The target is an AMP-binding enzyme from Aeromonas hydrophila.

Target sequence: SWGENIQPETIEQRLVDHPAVAQALVVPMPSDEWGQRPAAFIDWHGEPVPDSELAAWIRNALPGFMVPDHWLPWPDLGGNLKPSRQRLGKIAQQQTTRARQAE

Starting binder, a nanobody numbered sequentially along its chain: QVQLVESGGGLVQAGGSLRLSCAASGSISDFRAVGWYRQAPGKQRELVAVITSDGRPYYADSVEGRSTISSDNAKNTVYLQLSSLKPEDTAVYYCNAKLRRDAATYLTDSYWGQGTQVTVSS

In silico complex, binder last:
């Protein structure tokens, strides 16, 4: 399962090692019949890089099944709210619907 | 507080080689990753290569097969060896270091060097 076979912190650490990435949080998202898949929120240090570059960056150090299926911009949380995996998980489900329709 | 000093750039003939050095003035044990970017006139900067603290290298496609990144922890220095140089490798090469921050800040600090010019003549 997602929680026992994929540690989100492992993906997050690999992402933040990339020079362009300032923060990263990885959350589970539903997928077809294969359970939960990783989705990554990225906060950039300067200009963003393409999702394909981050995917290759992850594949360089981690197995392919750890490559996130979705790449989401860092949300505006407002006020003094700190990011959390729970909070961002809810946003990811809303944004998955919005992103699919926008494309 | 942490300073990065690049060296090893210069003018070189096409087909030649150079070794770039990135020397750190602070404690290298705080670095998670050290990388090289380059920027040619009129272009956006692009990633060239990165080495992480576990010693794993990553190379951009544009230099894969003709570059080697390595570290010498005793000297707090990361090296980028470039070979089979082409005129399109002409750029200012910048070193970047990503530091480890405690979990409370969530942000990673990074430092950039001033750059070293590489010019490849045909």
């Amino acid at each position: 399962s997602w929680g026992e076979n994929i540690q989100p912190e492992t993906i997050e650490q690999r992402l933040v090692d990339h020079p362009a990435v300032a923060q990263a949080l990885v959350v589970p998202m539903p997928s077809d019949e294969w359970g939960q898949r990783p989705a990554a929120f990225i906060d950039w240090h300067g200009e963003p890089v393409p999702d394909s570059e981050l995917a290759a960056w992850i594949r360089n150090a981690l197995p392919g099944f750890m490559v996130p299926d979705h790449w989401l911009p860092w949300p505006d949380l407002g006020g003094n709210l700190k990011p959390s995996r729970q909070r961002l998980g809810k946003i990811a489900q809303q944004q998955t619907t919005r992103a699919r329709q926008a494309e | 507080q942490v300073q990065l000093v690049e060296s090893g750039g210069g003018l070189v003939q096409a087909g030649g080689s150079l070794r770039l050095s990135c020397a750190a003035s602070g404690s290298i044990s705080d670095f998670r990753a050290v990388g090289w970017y380059r920027q040619a006139p009129g272009k956006q900067r692009e990633l060239v290569a990165v080495i992480t603290s576990d010693g794993r290298p990553y190379y951009a496609d544009s230099v894969e097969g003709r570059s080697t990144i390595s570290s010498d922890n005793a000297k707090n220095t990361v090296y980028l060896q470039l070979s089979s140089l082409k005129p399109e490798d002409t750029a200012v090469y910048y070193c970047n270091a990503k530091l480890r921050r405690d979990a409370a800040t969530y942000l990673t600090d990074s430092y950039w060097g001033q750059g070293t010019q590489v010019t490849v003549s045909s």

All structures and binding effects here are predicted by computation, not measured in a laboratory.

Q: Round 1 makes R56→T + Y58→R + L107→M in the binder. In CDR2, R56 hydrogen-bonds to the backbone of target N60 and Y58 lies against target W57 and N60; in CDR3, L107 meets target Q23. How is the bound state affected?

A: It is predicted to be greatly destabilised, with no reliable pose. Threonine probably lacks arginine's reach, and Y58's aromatic contact is gone. The starting binder remains the working design.

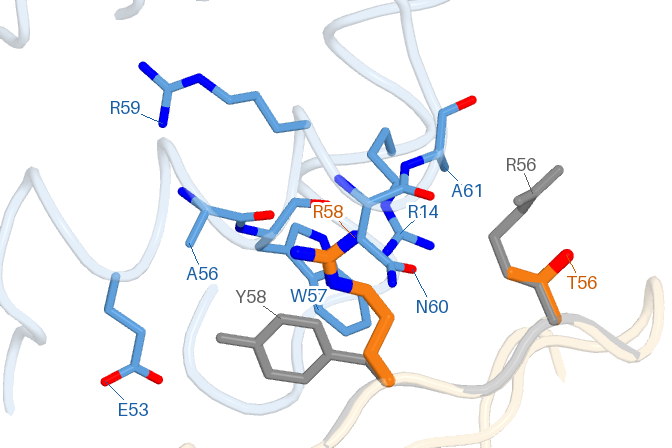
Y58→R + R56→T overlaid on the earlier pose near target W57 and N60, with old side chains gray, new ones orange and target residues blue. Throughout, dashed lines are the polar contacts of just the one model drawn; the text counts only contacts that most of the models share.

Q: Round 2 tries R56→S + Y58→E + L107→I, replacing the same contacts with target W57, N60 and Q23. Does binding drop?

A: Yes, predicted binding drops steeply, and the complex cannot be modelled with confidence. A short serine and a charged glutamate seem poor partners for this helix.

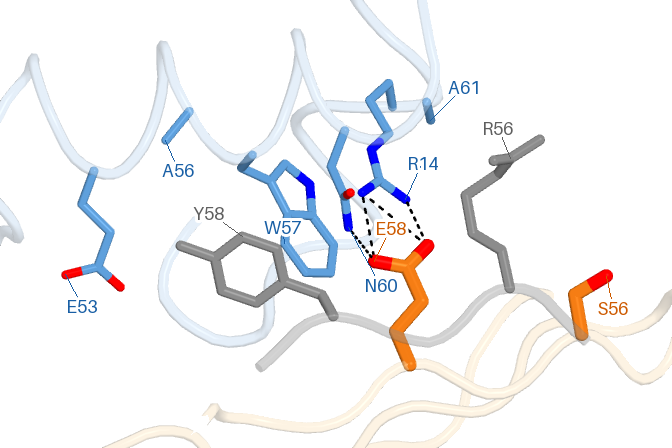
Y58→E + R56→S near target W57, N60 and A61.

Q: Round 3 makes N96→H + Y106→R + L107→I in CDR3. N96 rests on target P19, Y106 grazes target Q23, and L107 leans on it. Better, worse or tie?

A: A predicted tie, so the swaps are not kept. H96 and I107 preserve the old contacts, while R106 only skims the target. Isoleucine's tolerance here suggests that round 2's trouble lay in CDR2.

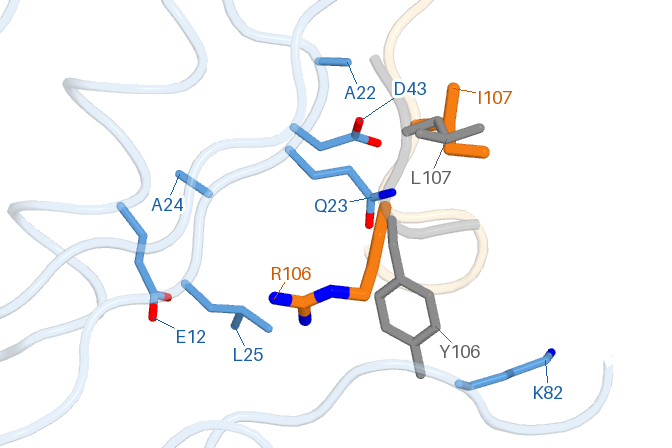
Y106→R + L107→I near target E12, Q23 and L25.

Q: Round 4 makes T105→W + L107→R in CDR3. T105 has no lasting contact, and L107 touches target Q23. What happens to complex formation?

A: It is predicted to be favoured, and this becomes the working design. W105 reaches target E9 and R85, R107 stays against Q23, and binder Y106 gains a backbone hydrogen bond to target A24. The loop may sit more snugly along the target's strand, though neither swap earns the credit alone.

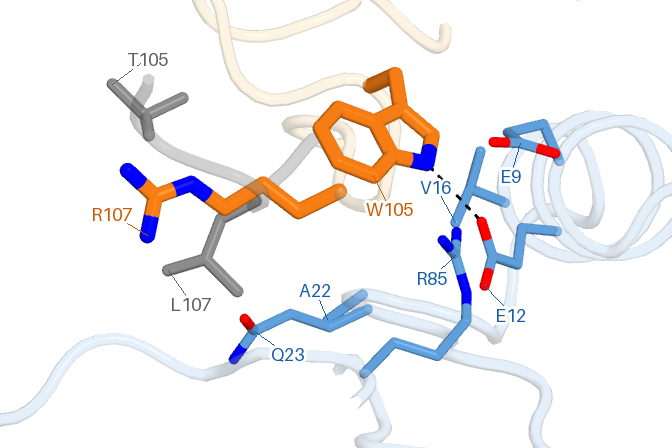
T105→W + L107→R near target E9, Q23 and R85, with the old binder overlaid on the new pose.

Q: Round 5 tries Y58→L + N96→H + W105→T. Y58 contacts target W57 and N60, N96 target P19, and W105 target E9 and R85. What becomes of the bound state?

A: It is strongly destabilised in the prediction, which finds no trustworthy placement. Histidine at 96 was tolerated earlier, so losing one or both aromatic side chains is the likelier cause.

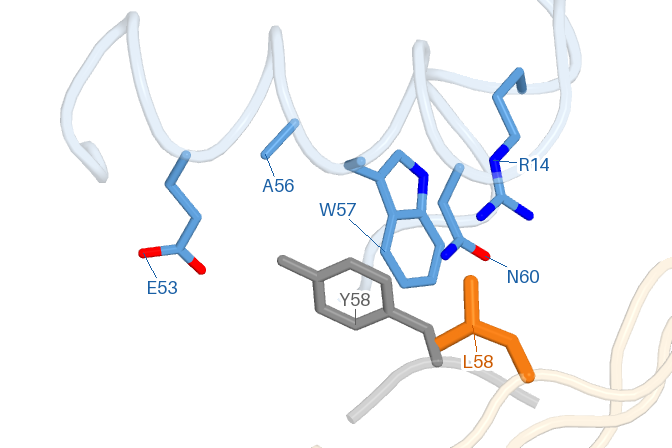
Y58→L beside target W57 and N60.

Q: Round 6 makes V50→S + N96→Q + K98→A. V50 in CDR2 touches target P19 and W57, and N96 touches P19. K98 in CDR3 hydrogen-bonds to the backbone of target V16, H18 and V21. Does binding fall?

A: Yes, computed binding falls sharply, without a dependable pose. Lysine's amine suits backbone carbonyls at the end of a helix, and alanine cannot replace it. Serine may also weaken the nonpolar contact around P19.

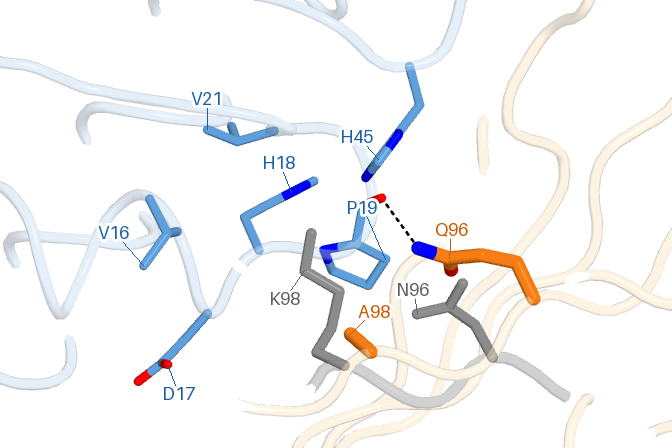
K98→A + N96→Q near target V16, H18, P19 and V21.

Q: Round 7 tries Y58→L + R100→P + W105→T. Y58 lies against target W57 and N60, R100 in CDR3 brushes target Q13, and W105 meets target E9 and R85. Which tag fits: better, worse or tie?

A: Worse, by prediction. L58 loses W57, P100 makes no lasting contact, and T105 only grazes target Q23. Binder R101 gains a salt bridge to target E12, but framework L47 leaves target H18 and P19, suggesting that the binder shifts without Y58's ring.

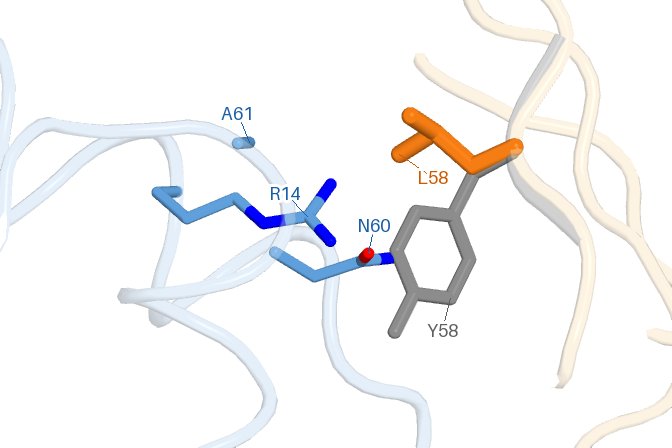
Y58→L near target R14, N60 and A61, with the old binder overlaid on the new pose.

Q: Round 8 makes V50→K + Y106→N + D109→G. V50 contacts target P19 and W57. Y106, besides its backbone bond, lies against target L25 and P83, while D109 in CDR3 skims target H45. What do you expect for complex formation?

A: It is predicted to be heavily disfavoured, and no convincing pose emerges. Both V50→K and Y106→N put polar groups against nonpolar surfaces, and glycine may loosen the loop.

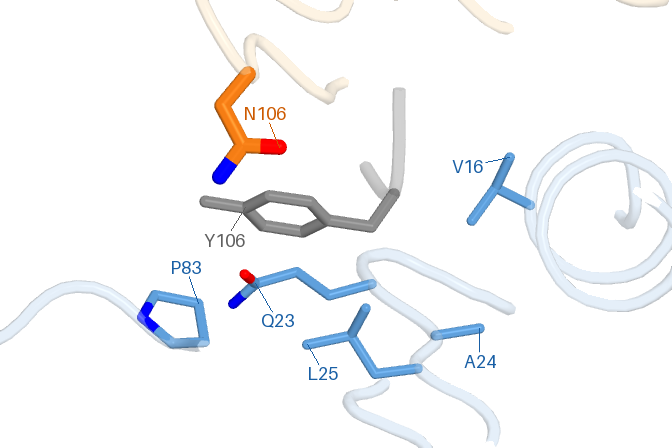
Y106→N overlaid on the earlier pose near target A24, L25 and P83.

Q: Round 9 tries A33→R + R56→V. A33 in CDR1 sits against target D17, and R56 bonds to the backbone of target N60. How does the bound state fare?

A: It is predicted to be much less stable, with the binder's position uncertain. Arginine could pair with D17 but may not fit alanine's space, and valine's side chain cannot hydrogen-bond.

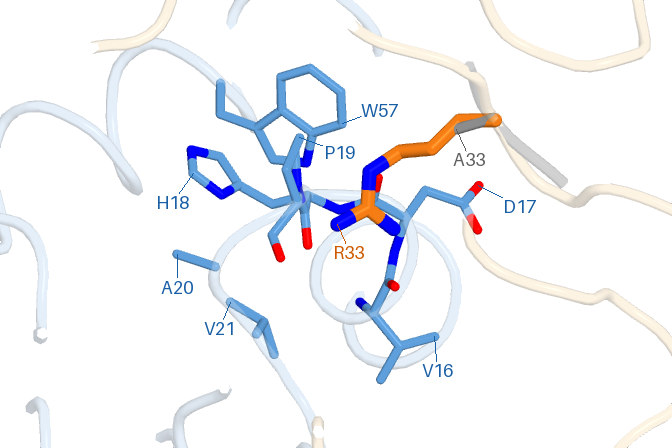
A33→R overlaid on the earlier pose near target D17, H18 and P19.

Q: Round 10 makes Y58→L + L99→E. Y58 contacts target W57 and N60, while L99 in CDR3 has no consistent partner. Does binding weaken?

A: Yes, modelled binding weakens greatly, leaving no credible pose. Every variant lacking Y58 has fared worse, which suggests its ring matters, although the new charge at 99 could contribute.

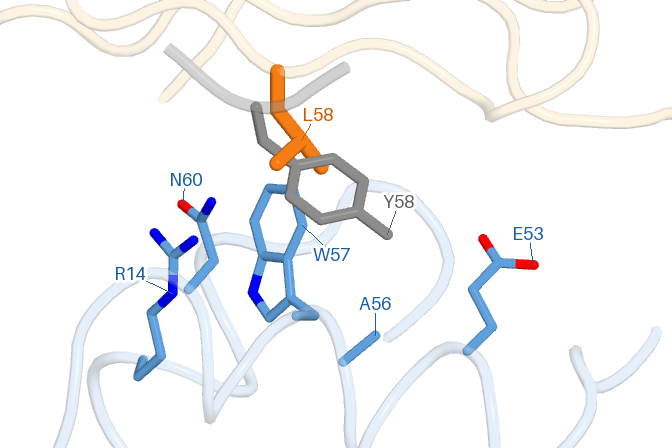
Y58→L near target R14, W57 and N60.

Q: Round 11 tries N96→H + W105→T + T108→A. N96 touches target P19, and W105 target E9 and R85. T108 in CDR3 rests on target V16, hydrogen-bonds to its backbone, and uses its own backbone to bond with target A22 and H45. Is this better, worse or a tie?

A: Better, as predicted by the model, and it becomes the working design. H96 keeps P19, and T105's backbone bonds to target Q23. A108 gives up the bond to V16 but keeps the other contacts, while binder R101 forms a salt bridge with target E12. Alanine's smaller size may let the loop settle closer. Round 5 shared the swaps at 96 and 105, which casts further suspicion on its Y58→L.

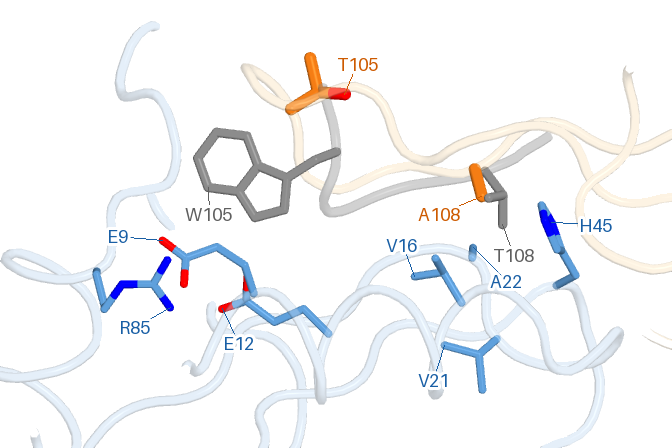
T108→A + W105→T near target E9, V16, A22 and H45.

Q: Round 12 makes K98→Y + Y106→F + R107→Y. K98 bonds to target H45 and the backbone of V16 and V21. Y106 contacts target E12, L25 and P83, and R107 now bonds to target Q23 and forms a salt bridge with D43. How does complex formation respond?

A: It is predicted to be strongly disfavoured, with no reliable arrangement. The tyrosines remove positive charges that appear well matched to the backbone carbonyls and D43.

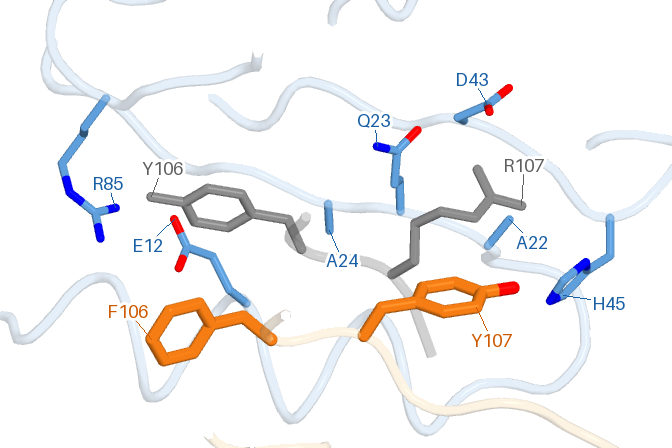
Y106→F + R107→Y overlaid on the earlier pose near target Q23, A24 and D43.

Q: Round 13 tries R32→S + H96→N + A104→V. R32 in CDR1 touches target Q13 and forms a salt bridge with D17, H96 rests on target P19, and A104 in CDR3 grazes target P83. What is the impact on the bound state?

A: It is predicted to be stabilised, and all three swaps enter the working design. S32 hydrogen-bonds to Q13 and D17, N96 and V104 keep the earlier contacts, and framework W112 reaches P19. A small hydroxyl-bearing side chain may fit better than a long, flexible arginine, but its effect is not isolated.

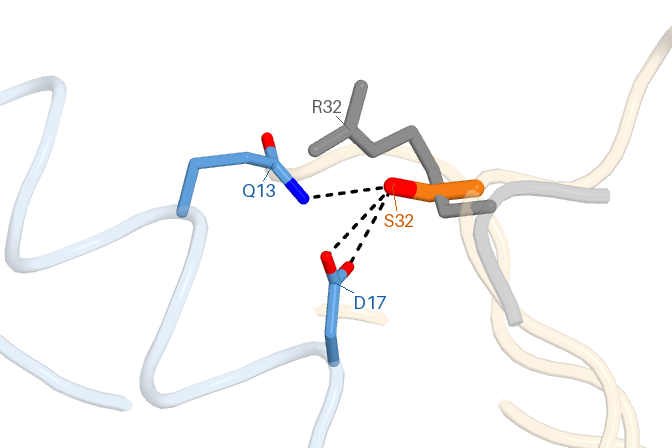
R32→S beside target Q13 and D17.

Q: Round 14 makes K98→E + L99→M + Y106→F. K98 bonds to target V16, V21 and H45, L99 brushes target Q13, and Y106 meets target E12, L25 and P83. Does binding decline?

A: Yes, expected binding declines steeply, and the pose is unresolved. Glutamate cannot donate lysine's hydrogen bonds and would probably be repelled by nearby target D17.

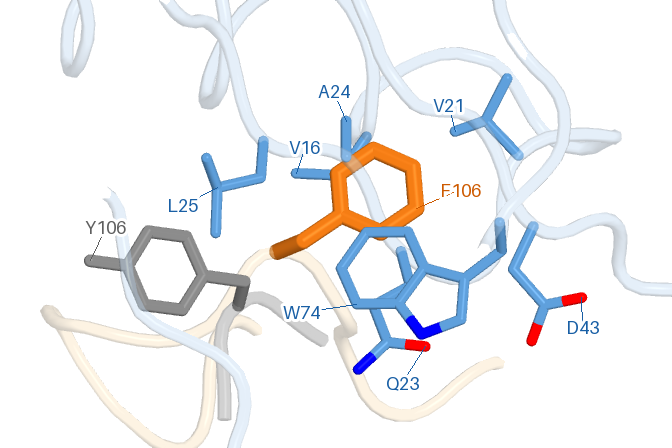
Y106→F overlaid on the earlier pose near target Q23, A24 and L25.

Q: Round 15 tries T52→P + Y106→F + S110→E. T52 in CDR2 touches target D17, Y106 target E12, L25 and P83, and S110 in CDR3 skims target H45. Better, worse or tie?

A: The prediction is worse. F106 keeps tyrosine's contacts and E110 bonds to H45, but P52 loses D17 and binder R56 leaves target A61. Proline may distort CDR2. That F106 still fits suggests the other swaps, especially at K98, drove the larger losses in rounds 12 and 14.

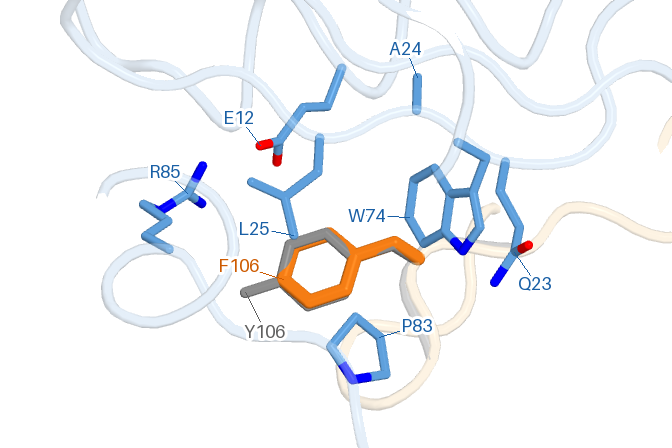
Y106→F among target E12, A24, L25 and P83.

Q: Round 16 makes T105→S + S110→R. T105's backbone bonds to target Q23, and S110 lightly touches target H45. What is the outlook for complex formation?

A: It is predicted to be greatly disfavoured. R110 gains contacts with target P19 and H45, but binder K98 loses its bond to H45 and W112 leaves P19. Both S105 and R107 lack the earlier bonds to Q23. The bulky arginine may displace more useful contacts than it adds.

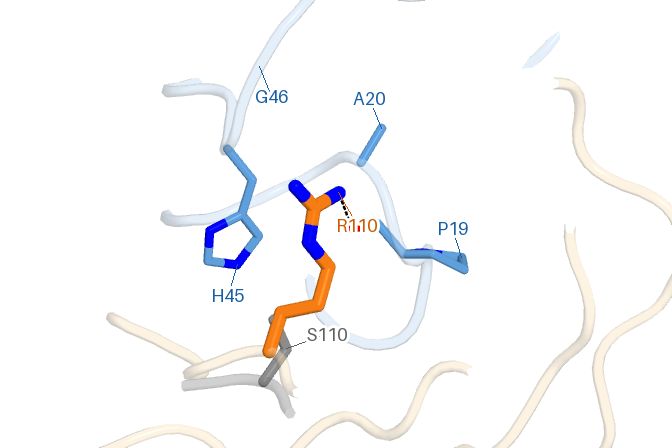
S110→R near target P19, A20 and H45.

Q: Round 17 tries S32→K + T52→H + A108→T. S32 bonds to target Q13 and D17, T52 touches D17, and A108 lies against target V16. How would you characterise the bound state?

A: It is predicted to be severely destabilised, with no believable pose. Earlier designs accommodated T108 and a long side chain at 32, so histidine crowding D17 is a plausible but unproven cause.

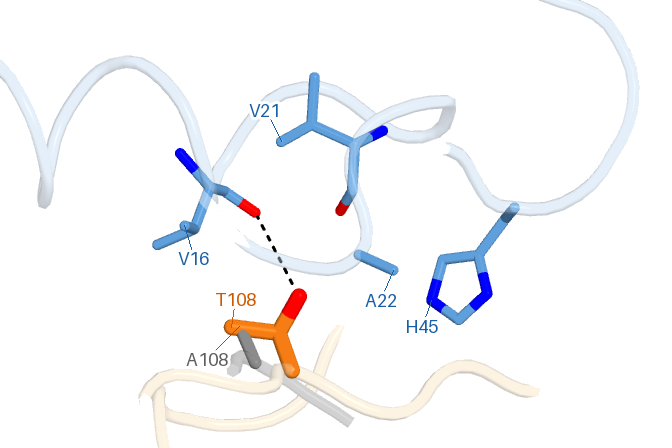
A108→T near target V16, A22 and H45.

The best design comes from round 13. It differs from the start by R32→S + A104→V + L107→R + T108→A, and is predicted to bind far better, with a confidently modelled interface.

Final sequence: QVQLVESGGGLVQAGGSLRLSCAASGSISDFSAVGWYRQAPGKQRELVAVITSDGRPYYADSVEGRSTISSDNAKNTVYLQLSSLKPEDTAVYYCNAKLRRDAVTYRADSYWGQGTQVTVSS

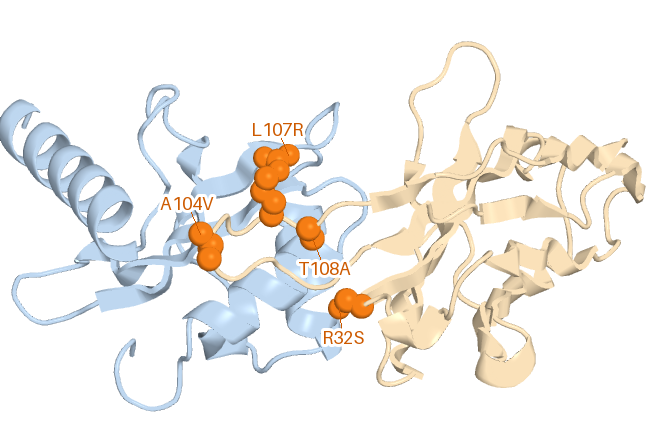
The final complex, with the target pale blue, the binder pale orange and side chains that differ from the start as orange spheres.

The predictions favour a binder that surrounds target P19 with Y37, L47, V50, N96 and W112, and places lysine at 98 against the backbone of target V16 and V21. The target's W57–N60 stretch appears to want tyrosine at 58 and arginine at 56, while its D17 suits the small S32, A33 and T52.

In CDR3, they favour arginines at 101 and 107 facing target E12 and D43, an aromatic ring at 106 against target L25 and P83, and alanine at 108 beside target V16. The backbone of 105, 106 and 108 bonds along target A22–A24.

They disfavour replacing K98, Y58 or R56, putting polar residues at 50, and adding bulk at 33, 52 or 110. Because swaps always came in groups, each of these preferences is an inference.